The starting design was a nanobody (VHH) modelled against a short helix and neighbouring loops of its target, the UPF0434 protein Rumeso_03761 from Alphaproteobacteria. All structures and binding effects described here were computed, not measured.

Target sequence: MTDETATPEPEAADRAPSTPGFDPRMLEALVCPQTHGVLLYDAERQELVSRAAHLAYPIRDGIPIMLASEARALD

Starting nanobody: QLQLVESGGGLVQAGGSLRLSCTASGSTYLMGWFRQGPGKEREFVAVINVDYGIKYYVDSVKGRFTISRDNAKNTLYLQMNSLKSEDTAVYYCAAIQGSRLRFDYWGKGTRVTVSS

A model of the two together, with the target as the first chain:
Amino acid sequence: MTDETATPEPEAADRAPSTPGFDPRMLEALVCPQTHGVLLYDAERQELVSRAAHLAYPIRDGIPIMLASEARALD
Amino acid sequence: QLQLVESGGGLVQAGGSLRLSCTASGSTYLMGWFRQGPGKEREFVAVINVDYGIKYYVDSVKGRFTISRDNAKNTLYLQMNSLKSEDTAVYYCAAIQGSRLRFDYWGKGTRVTVSS
């Protein structure tokens, strides 16, 4: 019985071997589909935030969903 | 349906250079290169945003590989310089087309072998 893993090295379990996972560093290549502006990564909420659109796009199972209908309103 | 066709793989000596090409049959949002070495998991190499030309590379290839795109030809390139034996892999072109940012479209791969 231990506390949370002390060295959470990205183990094979976190990196599903059958999927080419989303790399958060690829966010530098992304733009908001509505404003074409910068997206900010919120790791705690697992969201891509477009401040100009007032939307947070969800990341589900490591896959960003860039649809306004799925996004959380920031107001 | 979007199709991706790679070419340009081959045998090259360590320290050498090779350029991969990938032609897409339709419009894309992101295009990228992945590779899978013998007995290894497929790994990300580089990605480009098609409209804005914004690029991202895995650390192990920065300074050696350059991703680029010719919009008129709808063709993605990977210039690979200073090749190492560790770069030996099947290289896959991949693309994201829709609002779900998952690489759903894959080429069949082109083999790169780097000999010492």

Numbering runs sequentially along each chain and follows no antibody scheme. The binder's Phe44, Val47 and Phe103 gathered around target Met26, while its Tyr29, Leu30, Asn49, Tyr52, Ile54 and Tyr56 met target residues between Arg25 and His36. Binder residues 99 to 102 ran alongside the target loop from Ile63 to Leu67, joined to it by backbone hydrogen bonds.

## Step 1: Val47 to Leu

The binder's Val47, which rested against target Met26, was lengthened to Leu. The mutation was predicted to be harmless but no real gain, so the starting design remained the running best. Leu reached target Ala29 as well as Met26, but binder Phe103 lost its contact with Met26, and the two effects may have cancelled.

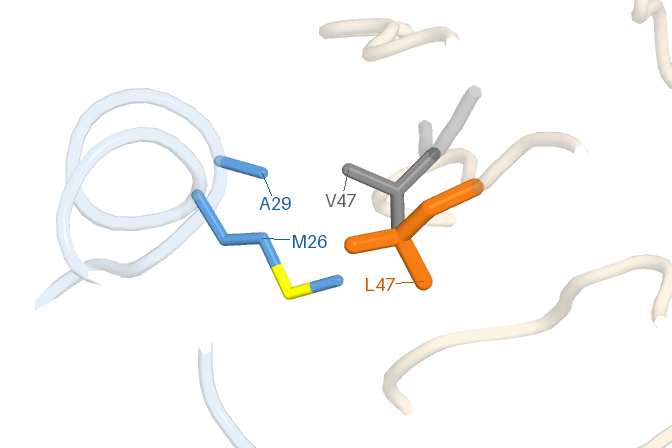
Binder Val47 (gray) to Leu (orange), with target Met26 and Ala29 in blue. The close-ups each come from a single predicted structure, whose polar contacts are dashed; the text follows the consensus of the predictions, so the two can differ.

## Step 2: Tyr29 to Trp

Binder Tyr29 lay against target Leu30 and hydrogen-bonded to the backbone of Val31. With Trp in its place, the design came out behind in the prediction. No reliable pose emerged, so poor accommodation of the larger ring is only a possible explanation.

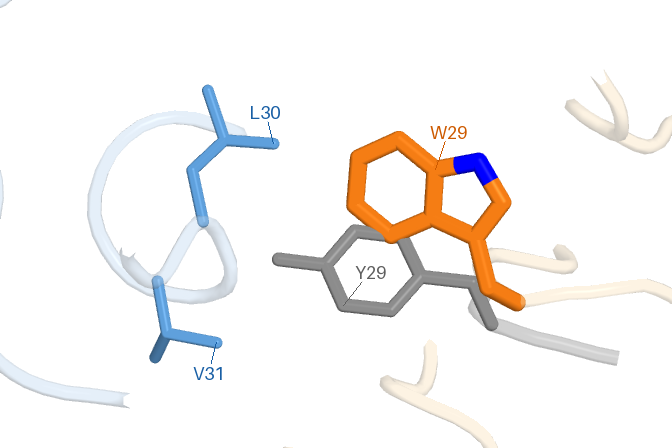
Tyr29 to Trp, shown with target Leu30 and Val31.

## Step 3: Tyr29 to Met

The same tyrosine, a partner of target Leu30 and Val31, next became a flexible Met. Computed binding stayed about level, and the mutation was not kept. Met made no lasting target contact and the binder shifted its pose, suggesting that the tyrosine's contacts were dispensable.

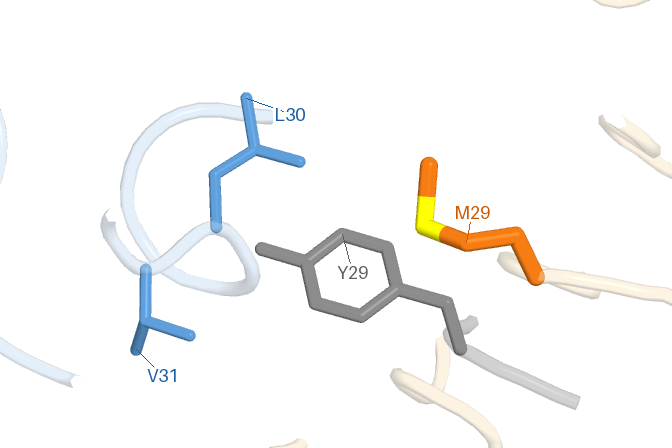
Tyr29 to Met, shown with target Leu30 and Val31.

## Step 4: Leu101 to His

Binder Leu101 sat among target Leu30, Pro64 and Met66, and its backbone hydrogen-bonded to that of Pro64. When it became His, the modelled interface deteriorated. The variant could not be placed with confidence; a polar ring probably suited this nonpolar patch poorly.

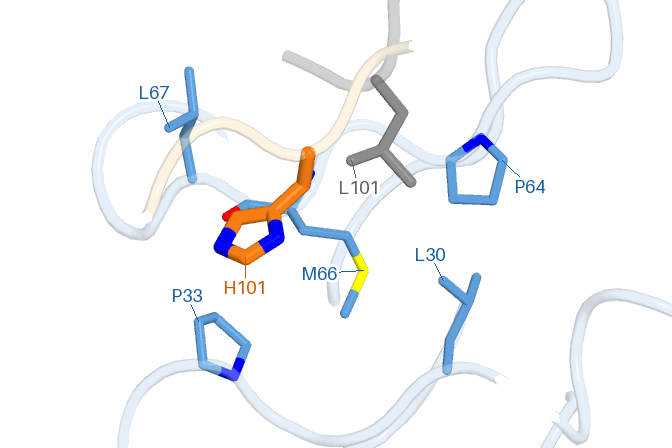
Leu101 to His among target Leu30, Pro33, Pro64, Met66 and Leu67.

## Step 5: Asn49 to Asp

Asp replaced binder Asn49, which had formed a hydrogen bond to the backbone of target Ala29. This variant was expected to be a weaker binder, and its pose was uncertain. Asp has nearly the shape of Asn, but it carries a charge and cannot donate a side-chain hydrogen bond to a backbone carbonyl. Either difference could have mattered.

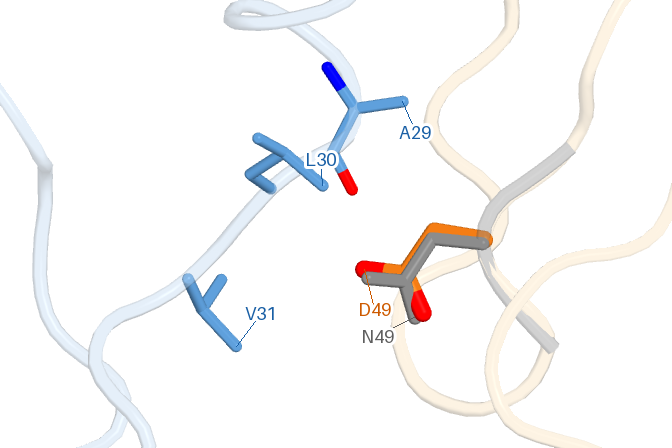
Asn49 to Asp, laid onto the earlier design's pose beside target Ala29, Leu30 and Val31.

## Step 6: Leu101 to Gly

Changing binder Leu101 to Gly removed the side chain that touched target Leu30, Pro64 and Met66. Computed binding went down, and no dependable pose was found. Gly can still make backbone hydrogen bonds, so this result, together with His, pointed to a need for nonpolar packing here. Added loop flexibility may also have contributed.

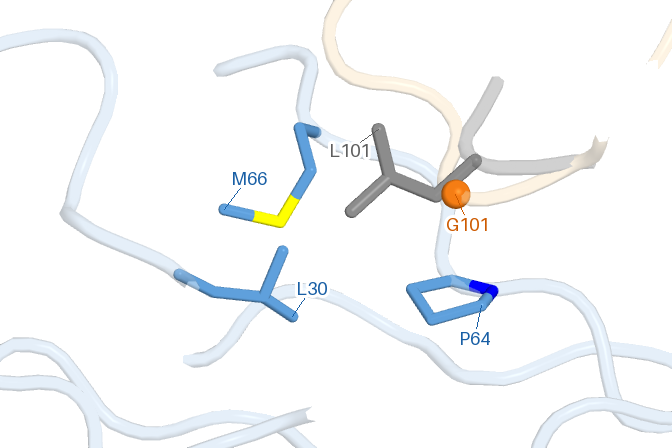
Leu101 to Gly, overlaid on the earlier pose with target Leu30, Pro64 and Met66.

## Step 7: Asn49 to Val

Binder Asn49 traded the amide that bonded to target Ala29 for the branched hydrocarbon of Val. The mutation was predicted to be harmful and left the binder's placement unclear. Since Val is neutral, unwanted charge could not explain both losses at this position, and the missing amide was a likelier common cause.

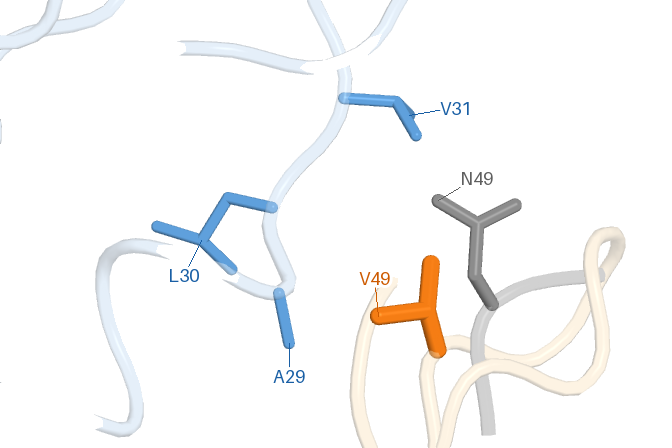
Asn49 to Val near target Ala29, Leu30 and Val31.

## Step 8: Asn49 to Met

Met, longer and more flexible, was then tried in place of binder Asn49 and its bond to target Ala29. The design came out behind the running best in the prediction. Its contacts could not be assigned reliably, but extra reach apparently did not replace the hydrogen bond.

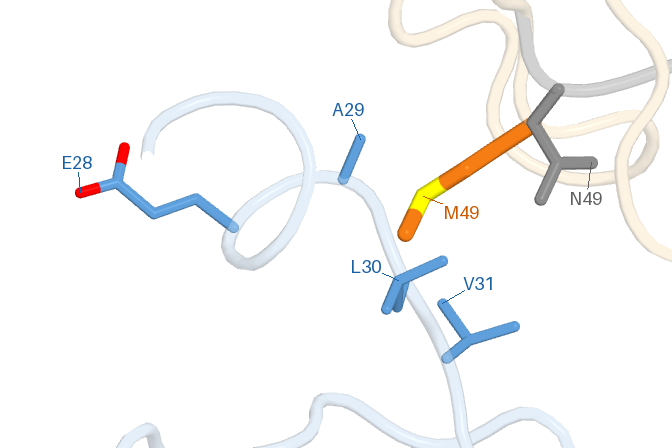
Asn49 to Met, with target Glu28 through Val31.

## Step 9: Asn49 to Trp

Binder Asn49, at the backbone of target Ala29, was changed to bulky Trp. Computed binding fell, again without a trustworthy pose. Trp can donate a hydrogen bond, but from a very different geometry. Taken together, the substitutions suggested that this site needed a small, precisely placed donor.

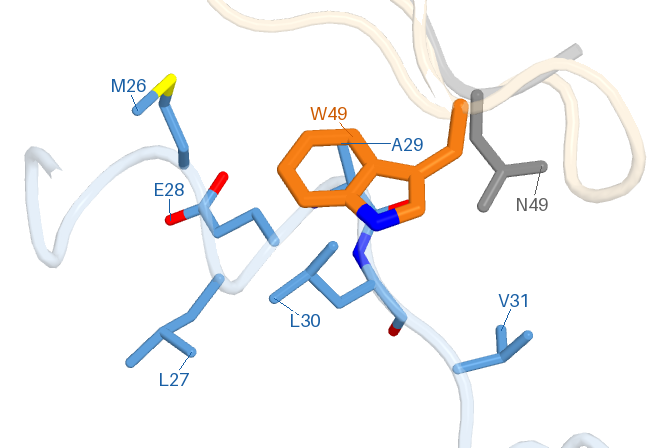
Asn49 to Trp, superimposed on the earlier pose with target Met26 through Val31.

## Step 10: Tyr56 to Asp

Binder Tyr56, which leaned on target Arg25, became Asp. The modelled interface deteriorated, and the pose was too uncertain to interpret. Asp might have paired with the arginine, but target Asp23 and Glu28 lay nearby and may have repelled another negative charge.

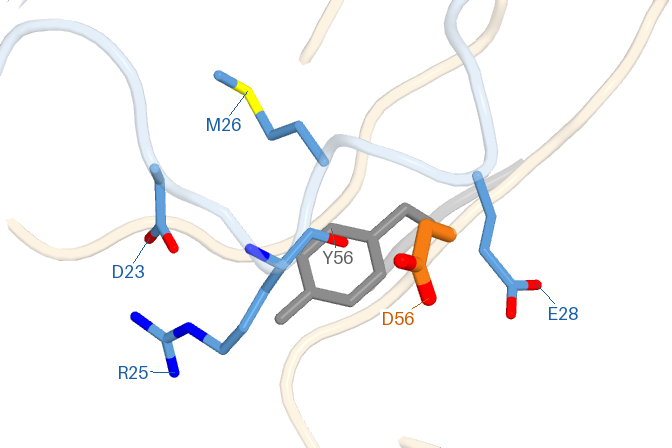
Tyr56 to Asp, with target Asp23, Arg25, Met26 and Glu28.

## Step 11: Tyr29 to Ile

Ile took the place of binder Tyr29, which had contacted target Leu30 and Val31. The prediction was essentially unchanged, and the starting design was still the running best. Like Met, Ile found no consistent partner on the target. The position seemed to tolerate losing its ring better than enlarging it.

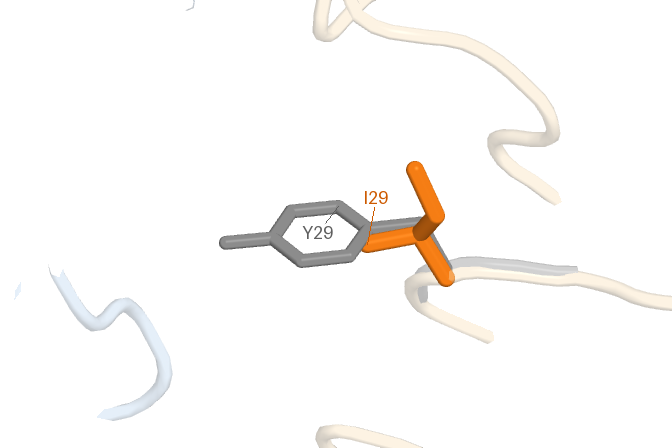
Tyr29 to Ile, with the old binder laid onto the new pose and no target residue close enough to draw.

## Step 12: Thr28 to Ala

Binder Thr28, which had no persistent contact with the target, was trimmed to Ala. The variant was expected to be a stronger binder and became the running best, so Ala28 was carried forward. Ala made no regular contact either, leaving the gain unexplained by direct interactions. An effect on the shape of the binder's loop is one possibility.

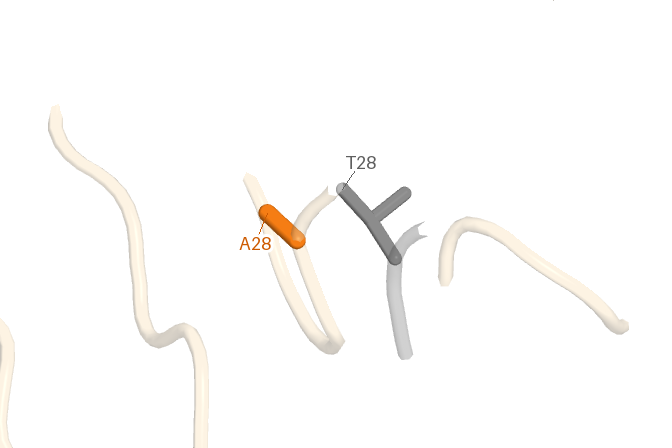
Thr28 to Ala, with no target residue near enough to show.

## Step 13: Arg100 to Glu

On the Ala28 design, the charge of binder Arg100, which lay against target Ile65, was reversed with Glu. This was predicted to be harmful, and Arg stayed. Glu still touched Ile65, but the pose moved, and binder Phe34 lost a contact with target Met26 that it had in the running best. The cost may therefore have come from reseating the binder.

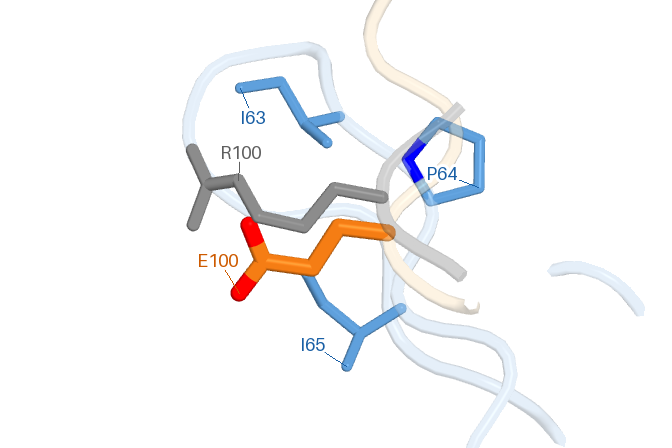
Arg100 to Glu beside target Ile63, Pro64 and Ile65.

## Step 14: Tyr56 to Ser

In the running best, binder Tyr56 touched target Arg25 and Glu28. With Ser there, computed binding went up, and the design carrying Ala28 and Ser56 became the running best. Ser kept the Glu28 contact and hydrogen-bonded to the backbone of Arg25, while binder Val47 replaced Phe34 against target Met26. A small, neutral hydroxyl probably could approach the backbone without the charge penalty suspected for Asp.

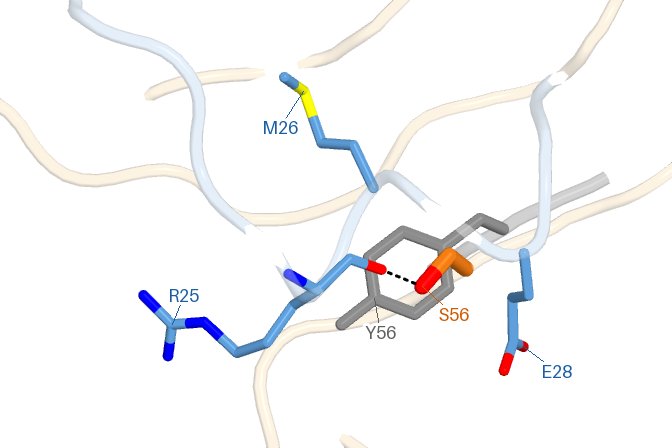
Tyr56 to Ser, with target Arg25, Met26 and Glu28.

## Step 15: Ser99 to Ile

Binder Ser99 paired backbone to backbone with target Met66 and touched Leu67. Its replacement by Ile came out far behind in the prediction and was dropped. Both interactions survived, so the contacts did not explain the large loss. A bulky, branched side chain may have strained this part of the loop.

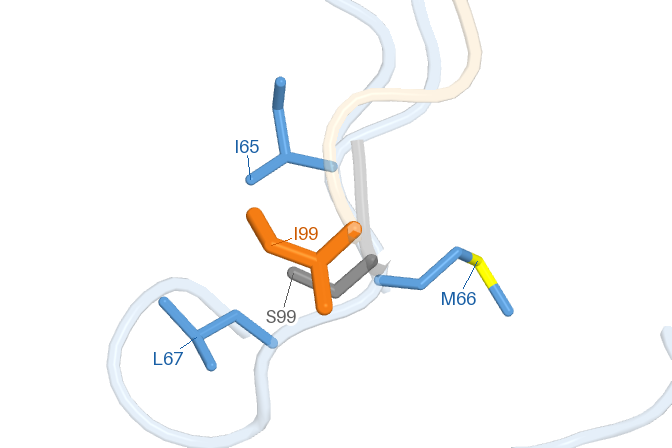
Ser99 to Ile alongside target Ile65, Met66 and Leu67.

## Step 16: Ile54 to Leu

Binder Ile54, resting on target Ala29, was exchanged for its isomer Leu. The modelled interface improved, and Leu54 joined Ala28 and Ser56 in the running best. Leu still met Ala29, and binder Phe34 regained its contact with target Met26. Moving the side chain's branch point may have let the binder settle more closely on the helix.

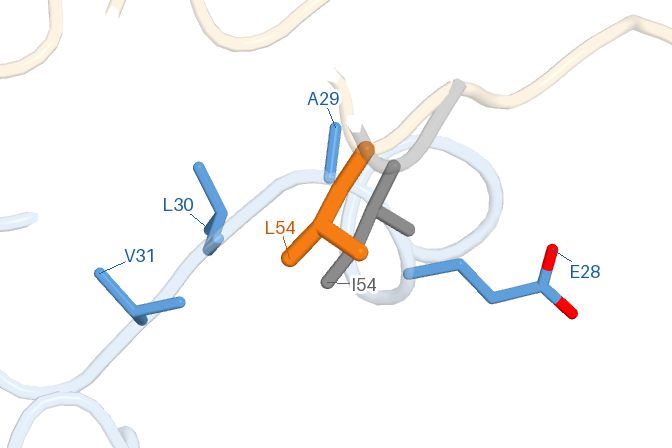
Ile54 to Leu, with target Glu28 through Val31.

## The resulting design

The overall best combined Thr28 to Ala, Ile54 to Leu and Tyr56 to Ser. It came out far ahead of the start in the prediction, although confidence in its modelled interface was only moderate.

Final nanobody: QLQLVESGGGLVQAGGSLRLSCTASGSAYLMGWFRQGPGKEREFVAVINVDYGLKSYVDSVKGRFTISRDNAKNTLYLQMNSLKSEDTAVYYCAAIQGSRLRFDYWGKGTRVTVSS

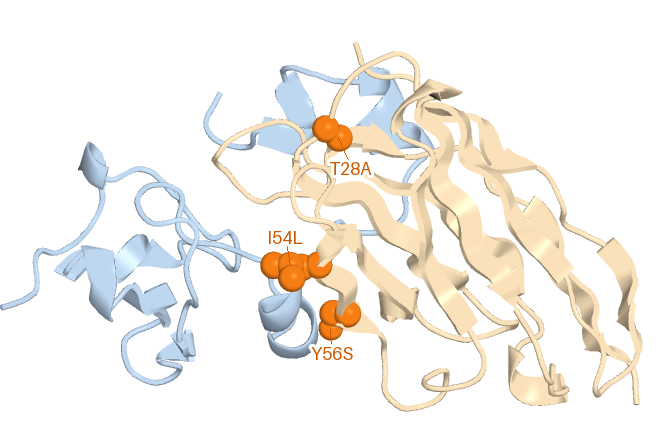
The whole final complex, with the target pale blue, the binder pale orange and the side chains that differ from the start as orange spheres.

## What this target wants from a binder

The predictions favored nonpolar packing combined with hydrogen bonds to the target's backbone. At the helix, binder Phe34, Phe44, Val47 and Phe103 surrounded target Met26. Nearby, the preferred binder residues were Asn at 49 for its compact amide, Leu at 54 for packing, and a small, neutral Ser at 56. Binder Tyr52 engaged target Val31 and His36 but was never varied.

Along the target's Ile63 to Leu67 loop, the predictions favored keeping a small Ser at binder position 99, Arg over Glu at 100 despite the nearby target Arg60, and a hydrophobic Leu at 101. Elsewhere on the binder, Ala was preferred to Thr at 28, position 47 accepted Leu, and position 29 accepted Met or Ile. The changes to avoid, as computed, were replacing Asn49, putting His or Gly at 101, introducing acidic residues at 56 or 100, and adding bulk with Trp at 29 or, above all, Ile at 99.